# Nanobody substitutions against PTS glucose transporter subunit IIA

The target is PTS glucose transporter subunit IIA from Erysipelotrichales.

Target sequence: MFKFLKNKSKKKILAPSEGYLMDLKSSKDELFSQKTLGDGFYIKMSDDKVYSPINGVVVSVFPTNHAFCIKGHNGEEIMVHIGVDTNLLNNGVIESKFKKGDEISEGDLLAEINLEEFKRLRIDAEVYVFILNNLEIDKDYRNDKSYVYDGDCILEMKE

Starting nanobody, numbered sequentially like the target: QVQLQESGGGLVQPGGSLRLSCAASGDTSSLFFMGWYRQSPGKQRELVATIFFTGSTRHVYSVKGRFTISRENAKNAWYLQMNSLKPEDTGVYYCHAADFDLRQSWGQGTQVTVSS

Co-folded model of the target and the binder:
Amino acid sequence: MFKFLKNKSKKKILAPSEGYLMDLKSSKDELFSQKTLGDGFYIKMSDDKVYSPINGVVVSVFPTNHAFCIKGHNGEEIMVHIGVDTNLLNNGVIESKFKKGDEISEGDLLAEINLEEFKRLRIDAEVYVFILNNLEIDKDYRNDKSYVYDGDCILEMKE
Amino acid sequence: QVQLQESGGGLVQPGGSLRLSCAASGDTSSLFFMGWYRQSPGKQRELVATIFFTGSTRHVYSVKGRFTISRENAKNAWYLQMNSLKPEDTGVYYCHAADFDLRQSWGQGTQVTVSS
């Protein structure tokens, strides 16, 4: 009974934003579209907020807050990457309270972006989720070009 | 950026083994991931394996169980151990790295030929 319940509950990867879910193959960044960073998805954001797709610990925060690596408690290693061509970003365009070592829960507000600055810099408001390690997908809910809400379950990983 | 130099390629019989090495010089403290690509005759360059700064690894399906990527931080080097080699593994193998700004560096390539 408990082993059965334990196996059910821990492995979801949630949508980090509201918007249109896209297959990685559509990305204009070749590292992303070729899955060099792993399988995953991205969202053409309809809002300025990015939420954590998993429970875990923040193990890296990139300069200007444009990317975060989160190690899940069940062994997931996830990268959340905000935008492409991020060498154009200045401090303050993406704001986050999270630092390396912080605990984070799924649905926590990971970052907020300044959409006017993204538009001025000609950076598309997109958020990518990559599975960095070799986890197998158990259930795949990705539907290319579908509309999703933050917190919607997109992937369930095998134990 | 870093400069990358491969070694360890060569001619080997099917079922044999080779170990490729990639040595990095320059500022290696900012590397996000390192890896190997290969290009077979008449085909596009394809990913073989990646190792991230966390130590996590990825291998493409066609080499899973036969190839192992690893790193040696003290030497700023990473390796591709290739076992149970098949003729379809023949190609030029390139080491590859990216920093946390996703700036890429490539080696010059080393030939691997699996032939009787």

All structures and effects on binding are computed from predictions of the interface, and none is measured.

## Arg58Asn

The binder is altered by Arg58Asn, which tightens its predicted grip. In CDR2, arginine lies against target Gly38, Leu132 and Asn134 and hydrogen-bonds to the backbone of Ile131 and Asn133. Asparagine only grazes this region, but binder Thr50 gains a hydrogen bond to the target Thr36 backbone. The shorter side chain may let CDR2 settle differently. This mutant becomes the parent sequence.

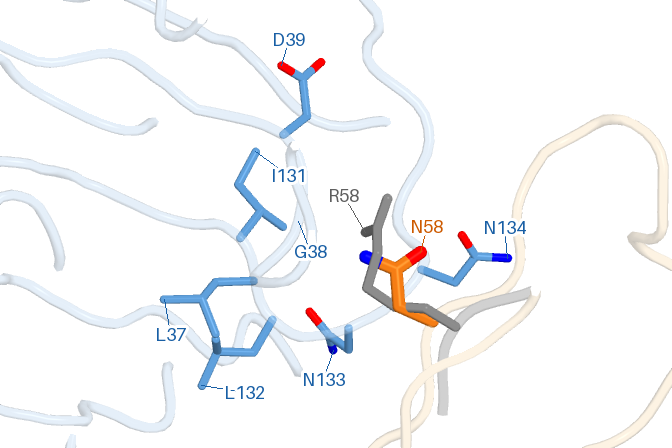
Arg58Asn near target Gly38 and Ile131 to Asn134, with the old side chain gray, the new one orange and target residues blue. Only one of the repeated predictions is pictured each time, with dashes for its possible hydrogen bonds; some don't hold up in repeat predictions, and the text doesn't count them.

## Asn58Thr and Leu102Ile

With Asn58Thr and Leu102Ile, the predicted outcome is a steep decline. In the parent sequence, Asn58 touches the target lightly, while CDR3 Leu102 rests on target Leu31 and Phe32. The mutant cannot be placed reliably. Both replacements branch close to the backbone, and either could disturb the fit, so neither is retained.

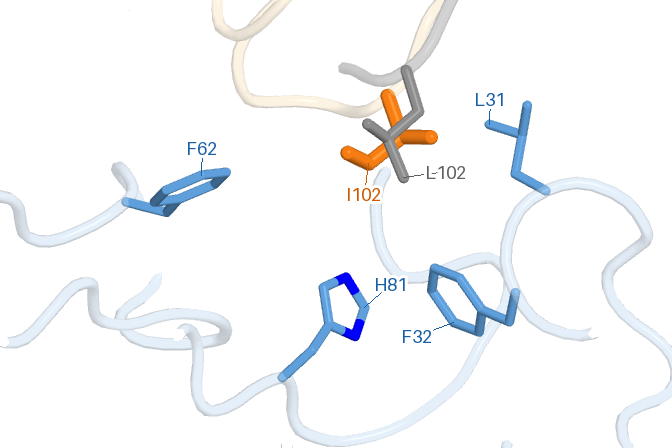
Leu102Ile near target Leu31, Phe32, Phe62 and His81.

## Phe32Glu and Phe53Tyr

Introduced into the parent sequence, Phe32Glu and Phe53Tyr severely impair predicted binding. Binder Phe32, in CDR1, covers target Leu37, Phe62, Cys69 and Met79, and binder Phe53 meets Ser60 and Cys69. No dependable complex emerges. A carboxylate on this nonpolar patch is a plausible cause, although the added tyrosine hydroxyl may also matter.

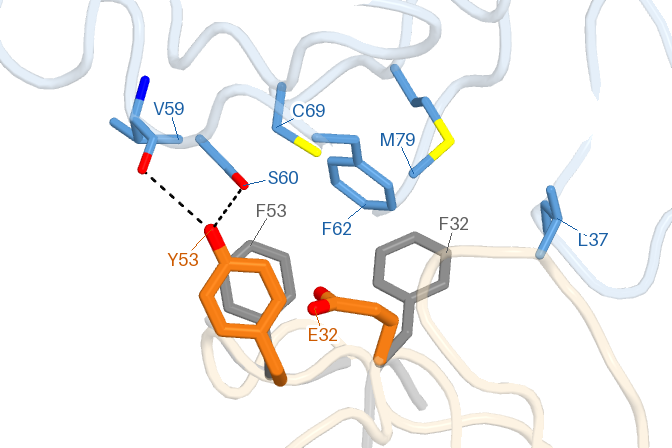
Phe32Glu and Phe53Tyr near target Leu37, Ser60, Phe62, Cys69 and Met79.

## Phe32Lys and Thr54Val

Phe32Lys and Thr54Val take predicted binding above that of the parent sequence. Lysine keeps only the contact with target Phe62, while valine gives up threonine's hydrogen bond to target Glu77 and brushes Val59 and Leu132. Binder Phe33 shifts from target Thr36 to Phe62 and Met79, and binder Phe53 also reaches Phe62.

Neighboring rings thus appear to cover part of the vacated patch, and lysine's long aliphatic stem may suit it better than glutamate does. The individual contributions are unresolved, and both substitutions are carried forward.

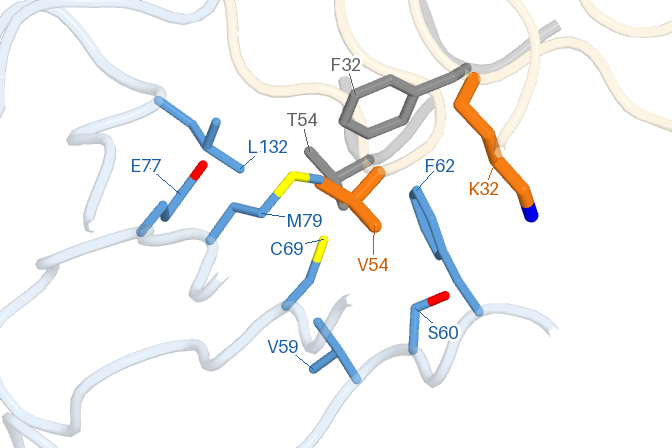
Phe32Lys and Thr54Val near target Val59, Phe62, Glu77, Met79 and Leu132.

## Phe53His and Ser56Thr

Altering CDR2 by Phe53His and Ser56Thr greatly loosens the predicted grip. Binder Phe53 lies across target Ser60, Phe62 and Cys69, while Ser56 hydrogen-bonds to target Glu77 and touches Leu132. The mutant's position is uncertain. Threonine retains a hydroxyl but adds a methyl group that could crowd the site, and histidine offers a more polar ring. The parent sequence stands.

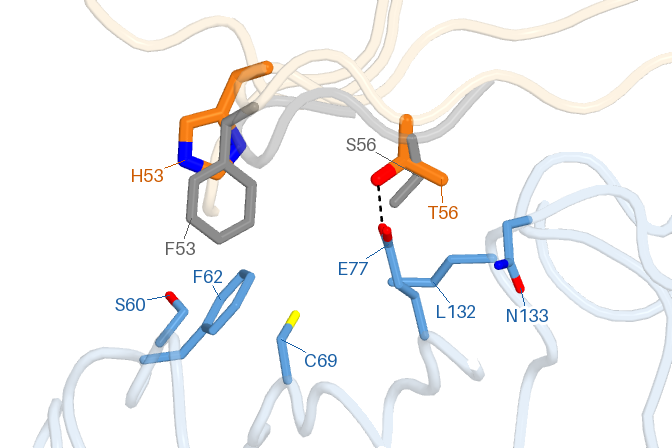
Phe53His and Ser56Thr near target Ser60, Phe62, Cys69, Glu77 and Leu132.

## Asp101Glu

The single substitution Asp101Glu brings a large decline in predicted binding. In CDR3, aspartate hydrogen-bonds to target Thr86 and rests against Asn87, whereas glutamate keeps only the Asn87 contact. Since the charge is unchanged, the extra methylene probably carries the carboxylate out of hydrogen-bonding position. Aspartate stays.

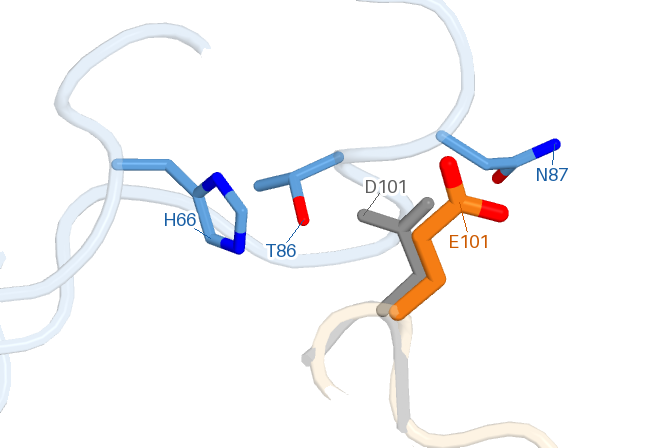
Asp101Glu near target His66, Thr86 and Asn87.

## Phe53Asp and Asp101Asn

Placed in the parent sequence, Phe53Asp and Asp101Asn boost predicted binding. Asparagine preserves the hydrogen bond to target Thr86 and the contact with Asn87, and adds a bond to the Asn87 backbone. Its amide has aspartate's reach but can also donate hydrogen bonds, which may explain the fit.

Binder Asp53 merely skims target Ser60, abandoning the ring's contacts. Binder Val54, however, settles on target Val59 and bonds through its backbone to Lys71, while binder Phe33 returns from Phe62 and Met79 to Thr36. Either substitution could drive the gain, and both enter the parent sequence.

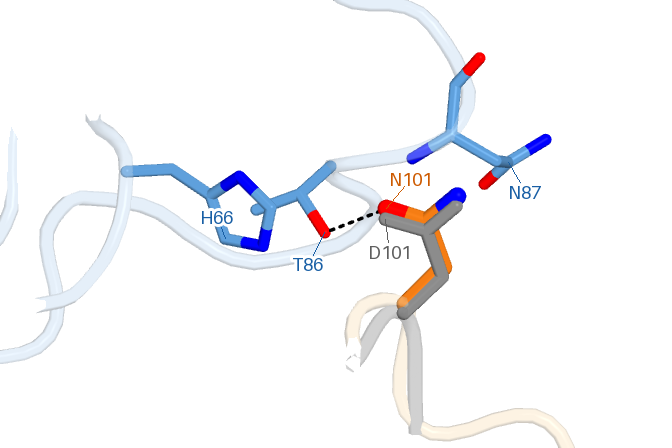
Asp101Asn near target His66, Thr86 and Asn87.

## Asn58Val and Phe100Ile

Asn58Val and Phe100Ile leave predicted binding far below that of the parent sequence. In the current parent, Asn58 hydrogen-bonds to target Asn134 and the Ile131 backbone. Binder Phe100 lies on target Phe62 and Pro63, with its backbone bonded to His66. The mutant has no trustworthy placement. Valine cannot form side-chain hydrogen bonds and isoleucine lacks a flat ring, so either loss could be responsible.

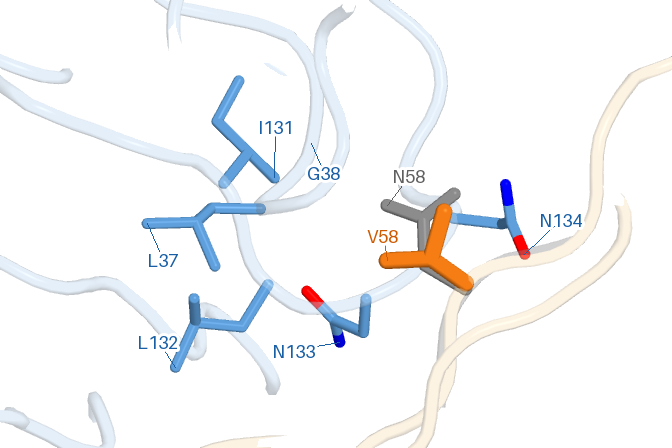
Asn58Val, laid onto the earlier design's pose, near target Gly38, Ile131, Leu132 and Asn134.

## Asp53Asn and Phe100Met

The binder is altered by Asp53Asn and Phe100Met, and its predicted grip weakens sharply. The model cannot locate this mutant with confidence. Because binder Asp53 makes only slight contact with target Ser60, removing the ring from target Phe62 and Pro63 is the more obvious suspect, although the lost charge could contribute. The parent sequence is unchanged.

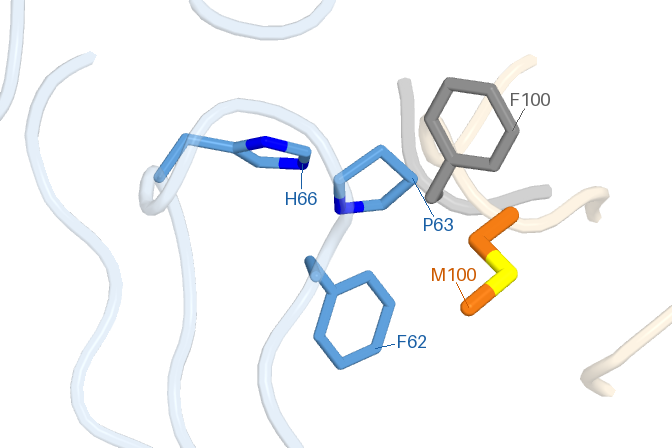
Phe100Met near target Phe62, Pro63 and His66.

## Phe33Trp and Ser56Val

For Phe33Trp with Ser56Val, the predicted result is a marked decline. Binder Phe33 touches target Leu31, Thr36 and Leu37, whereas tryptophan keeps Leu37 and reaches Met79 instead. Valine still touches target Glu77 but loses serine's hydrogen bond and its Leu132 contact. Hydrogen bonds from binder Thr50, Val54 and Asn58 to target Thr36, Lys71 and Ile131, respectively, also disappear. Added bulk at either position may displace CDR2, and neither substitution is kept.

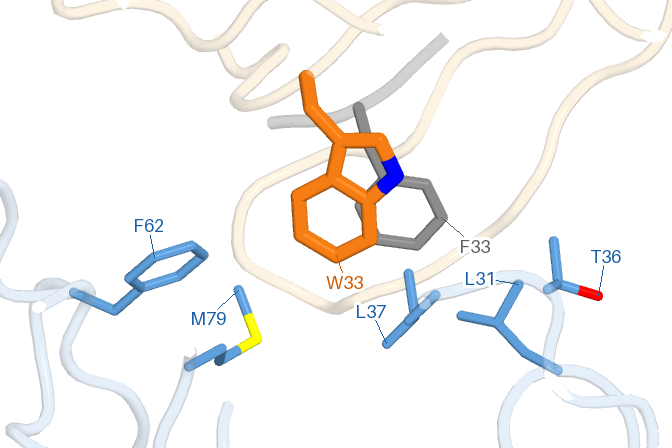
Phe33Trp near target Leu31, Thr36, Leu37 and Met79.

## Phe52Glu

Swapped into the parent sequence, Phe52Glu strongly impairs predicted binding. This CDR2 phenylalanine sits on target Leu37, Met79 and Leu132, and with glutamate no credible arrangement is found. The substitution probably both removes hydrophobic packing and forces a charge against nonpolar side chains. Phenylalanine stays.

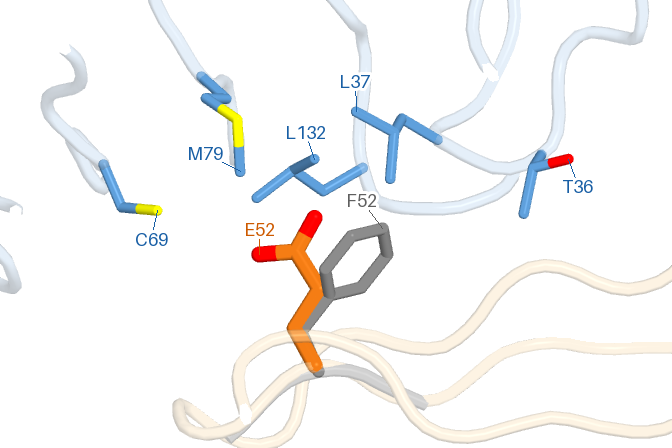
Phe52Glu, laid onto the earlier design's pose, near target Leu37, Met79 and Leu132.

## Thr50Tyr and Ser56Asp

Thr50Tyr and Ser56Asp send predicted binding far below the parent's. The original binder residues hydrogen-bond to the target Thr36 backbone and to Glu77, respectively, and the mutant's orientation is unresolved. Tyrosine may be too large for threonine's place, while aspartate could repel target Glu77. Both are discarded.

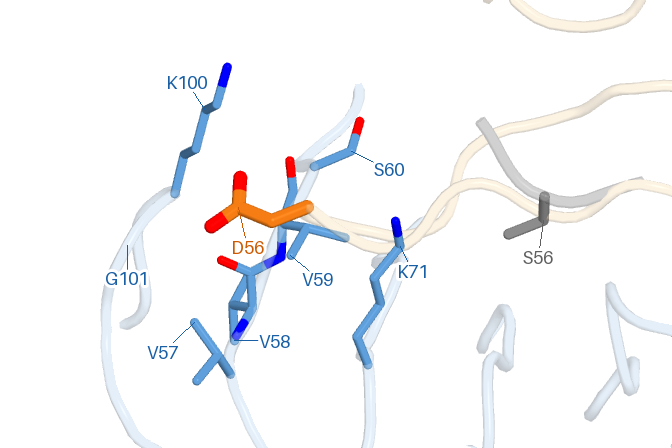
Ser56Asp, laid onto the earlier design's pose, near target Val57 to Ser60 and Lys71.

## Ser56Ala and Phe100Tyr

Altering the binder by Ser56Ala and Phe100Tyr leaves its predicted grip about as it was. Alanine still touches target Glu77 and Leu132 without serine's hydrogen bond, and tyrosine reproduces the contacts with target Phe62, Pro63 and His66. Binder Val54 loses its backbone bond to target Lys71. Unless opposing effects cancel, small size matters more than a hydroxyl at position 56, and either ring serves at 100. The parent sequence is retained.

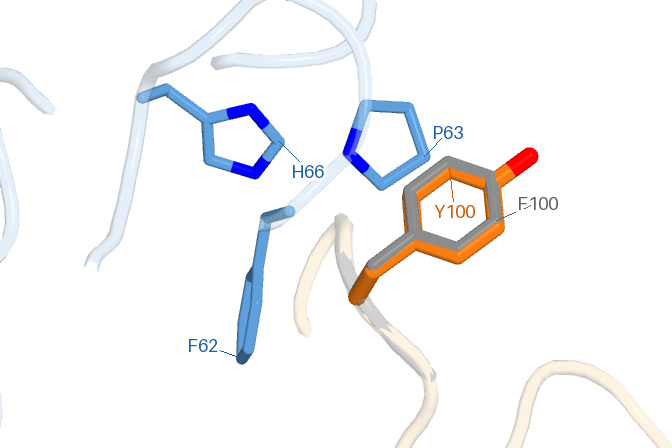
Phe100Tyr near target Phe62, Pro63 and His66.

## Asp53Ser and Asn101Tyr

Asp53Ser and Asn101Tyr bring a substantial decline in predicted binding. Serine has no persistent contact where aspartate skims target Ser60. Tyrosine lies against target His66, Thr86 and Asn87 but lacks asparagine's hydrogen bonds. As with glutamate at 101, a longer side chain seems to miss its polar partners, though serine's share is unknown. Neither is adopted.

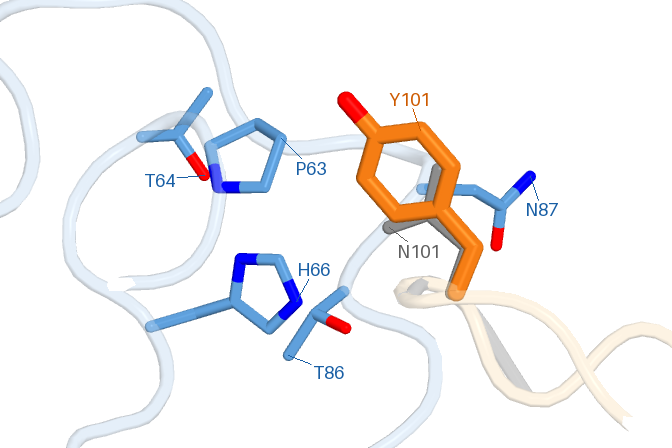
Asn101Tyr near target His66, Thr86 and Asn87.

## Ser56Asn and Gln104Ile

Introduced together, Ser56Asn and Gln104Ile severely impair predicted binding. Binder Ser56 fits against target Glu77 and Leu132, and CDR3 Gln104 rests on target Leu31. No reliable complex is obtained. Asparagine may crowd position 56, or branched isoleucine may fit poorly at 104. The parent sequence stands.

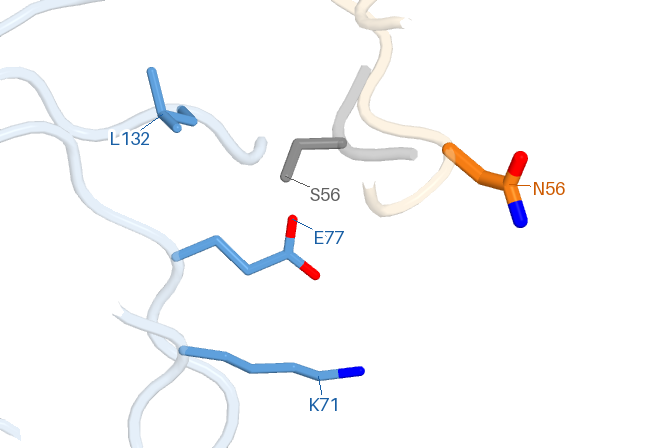
Ser56Asn near target Lys71, Glu77 and Leu132.

## What the predictions favor

The best design carries Phe32Lys, Phe53Asp, Thr54Val, Arg58Asn and Asp101Asn. Its interface is modelled confidently, and its predicted binding is far better than at the start.

Final sequence: QVQLQESGGGLVQPGGSLRLSCAASGDTSSLKFMGWYRQSPGKQRELVATIFDVGSTNHVYSVKGRFTISRENAKNAWYLQMNSLKPEDTGVYYCHAADFNLRQSWGQGTQVTVSS

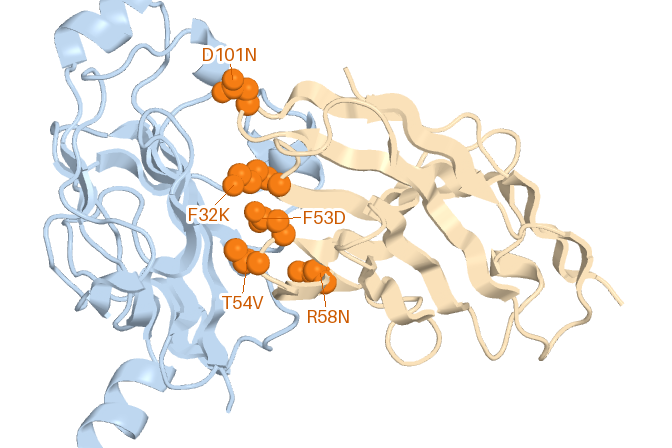
The final complex, with the target pale blue, the binder pale orange and side chains that differ from the start as orange spheres.

The predictions favor hydrophobic coverage of target Leu37, Met79 and Leu132 by binder Phe52, and of target Phe62 and Pro63 by phenylalanine or tyrosine at binder position 100. Binder Phe33, Leu102 and Gln104 cover target Leu31, while binder Tyr37, Leu47 and Thr50 hold target Thr36. Rings are dispensable at binder positions 32 and 53, where lysine and aspartate are accepted alongside Val54.

Polar sites favor short side chains: binder Asn101 at target Thr86 and Asn87, binder Asn58 at Ile131 and Asn134, and serine or alanine at position 56 beside Glu77. The clearest substitutions to avoid are glutamate at binder positions 52 and 101. Residues larger than serine at 56 and nonaromatic residues at 100 also accompany large predicted losses, although that evidence comes only from paired substitutions.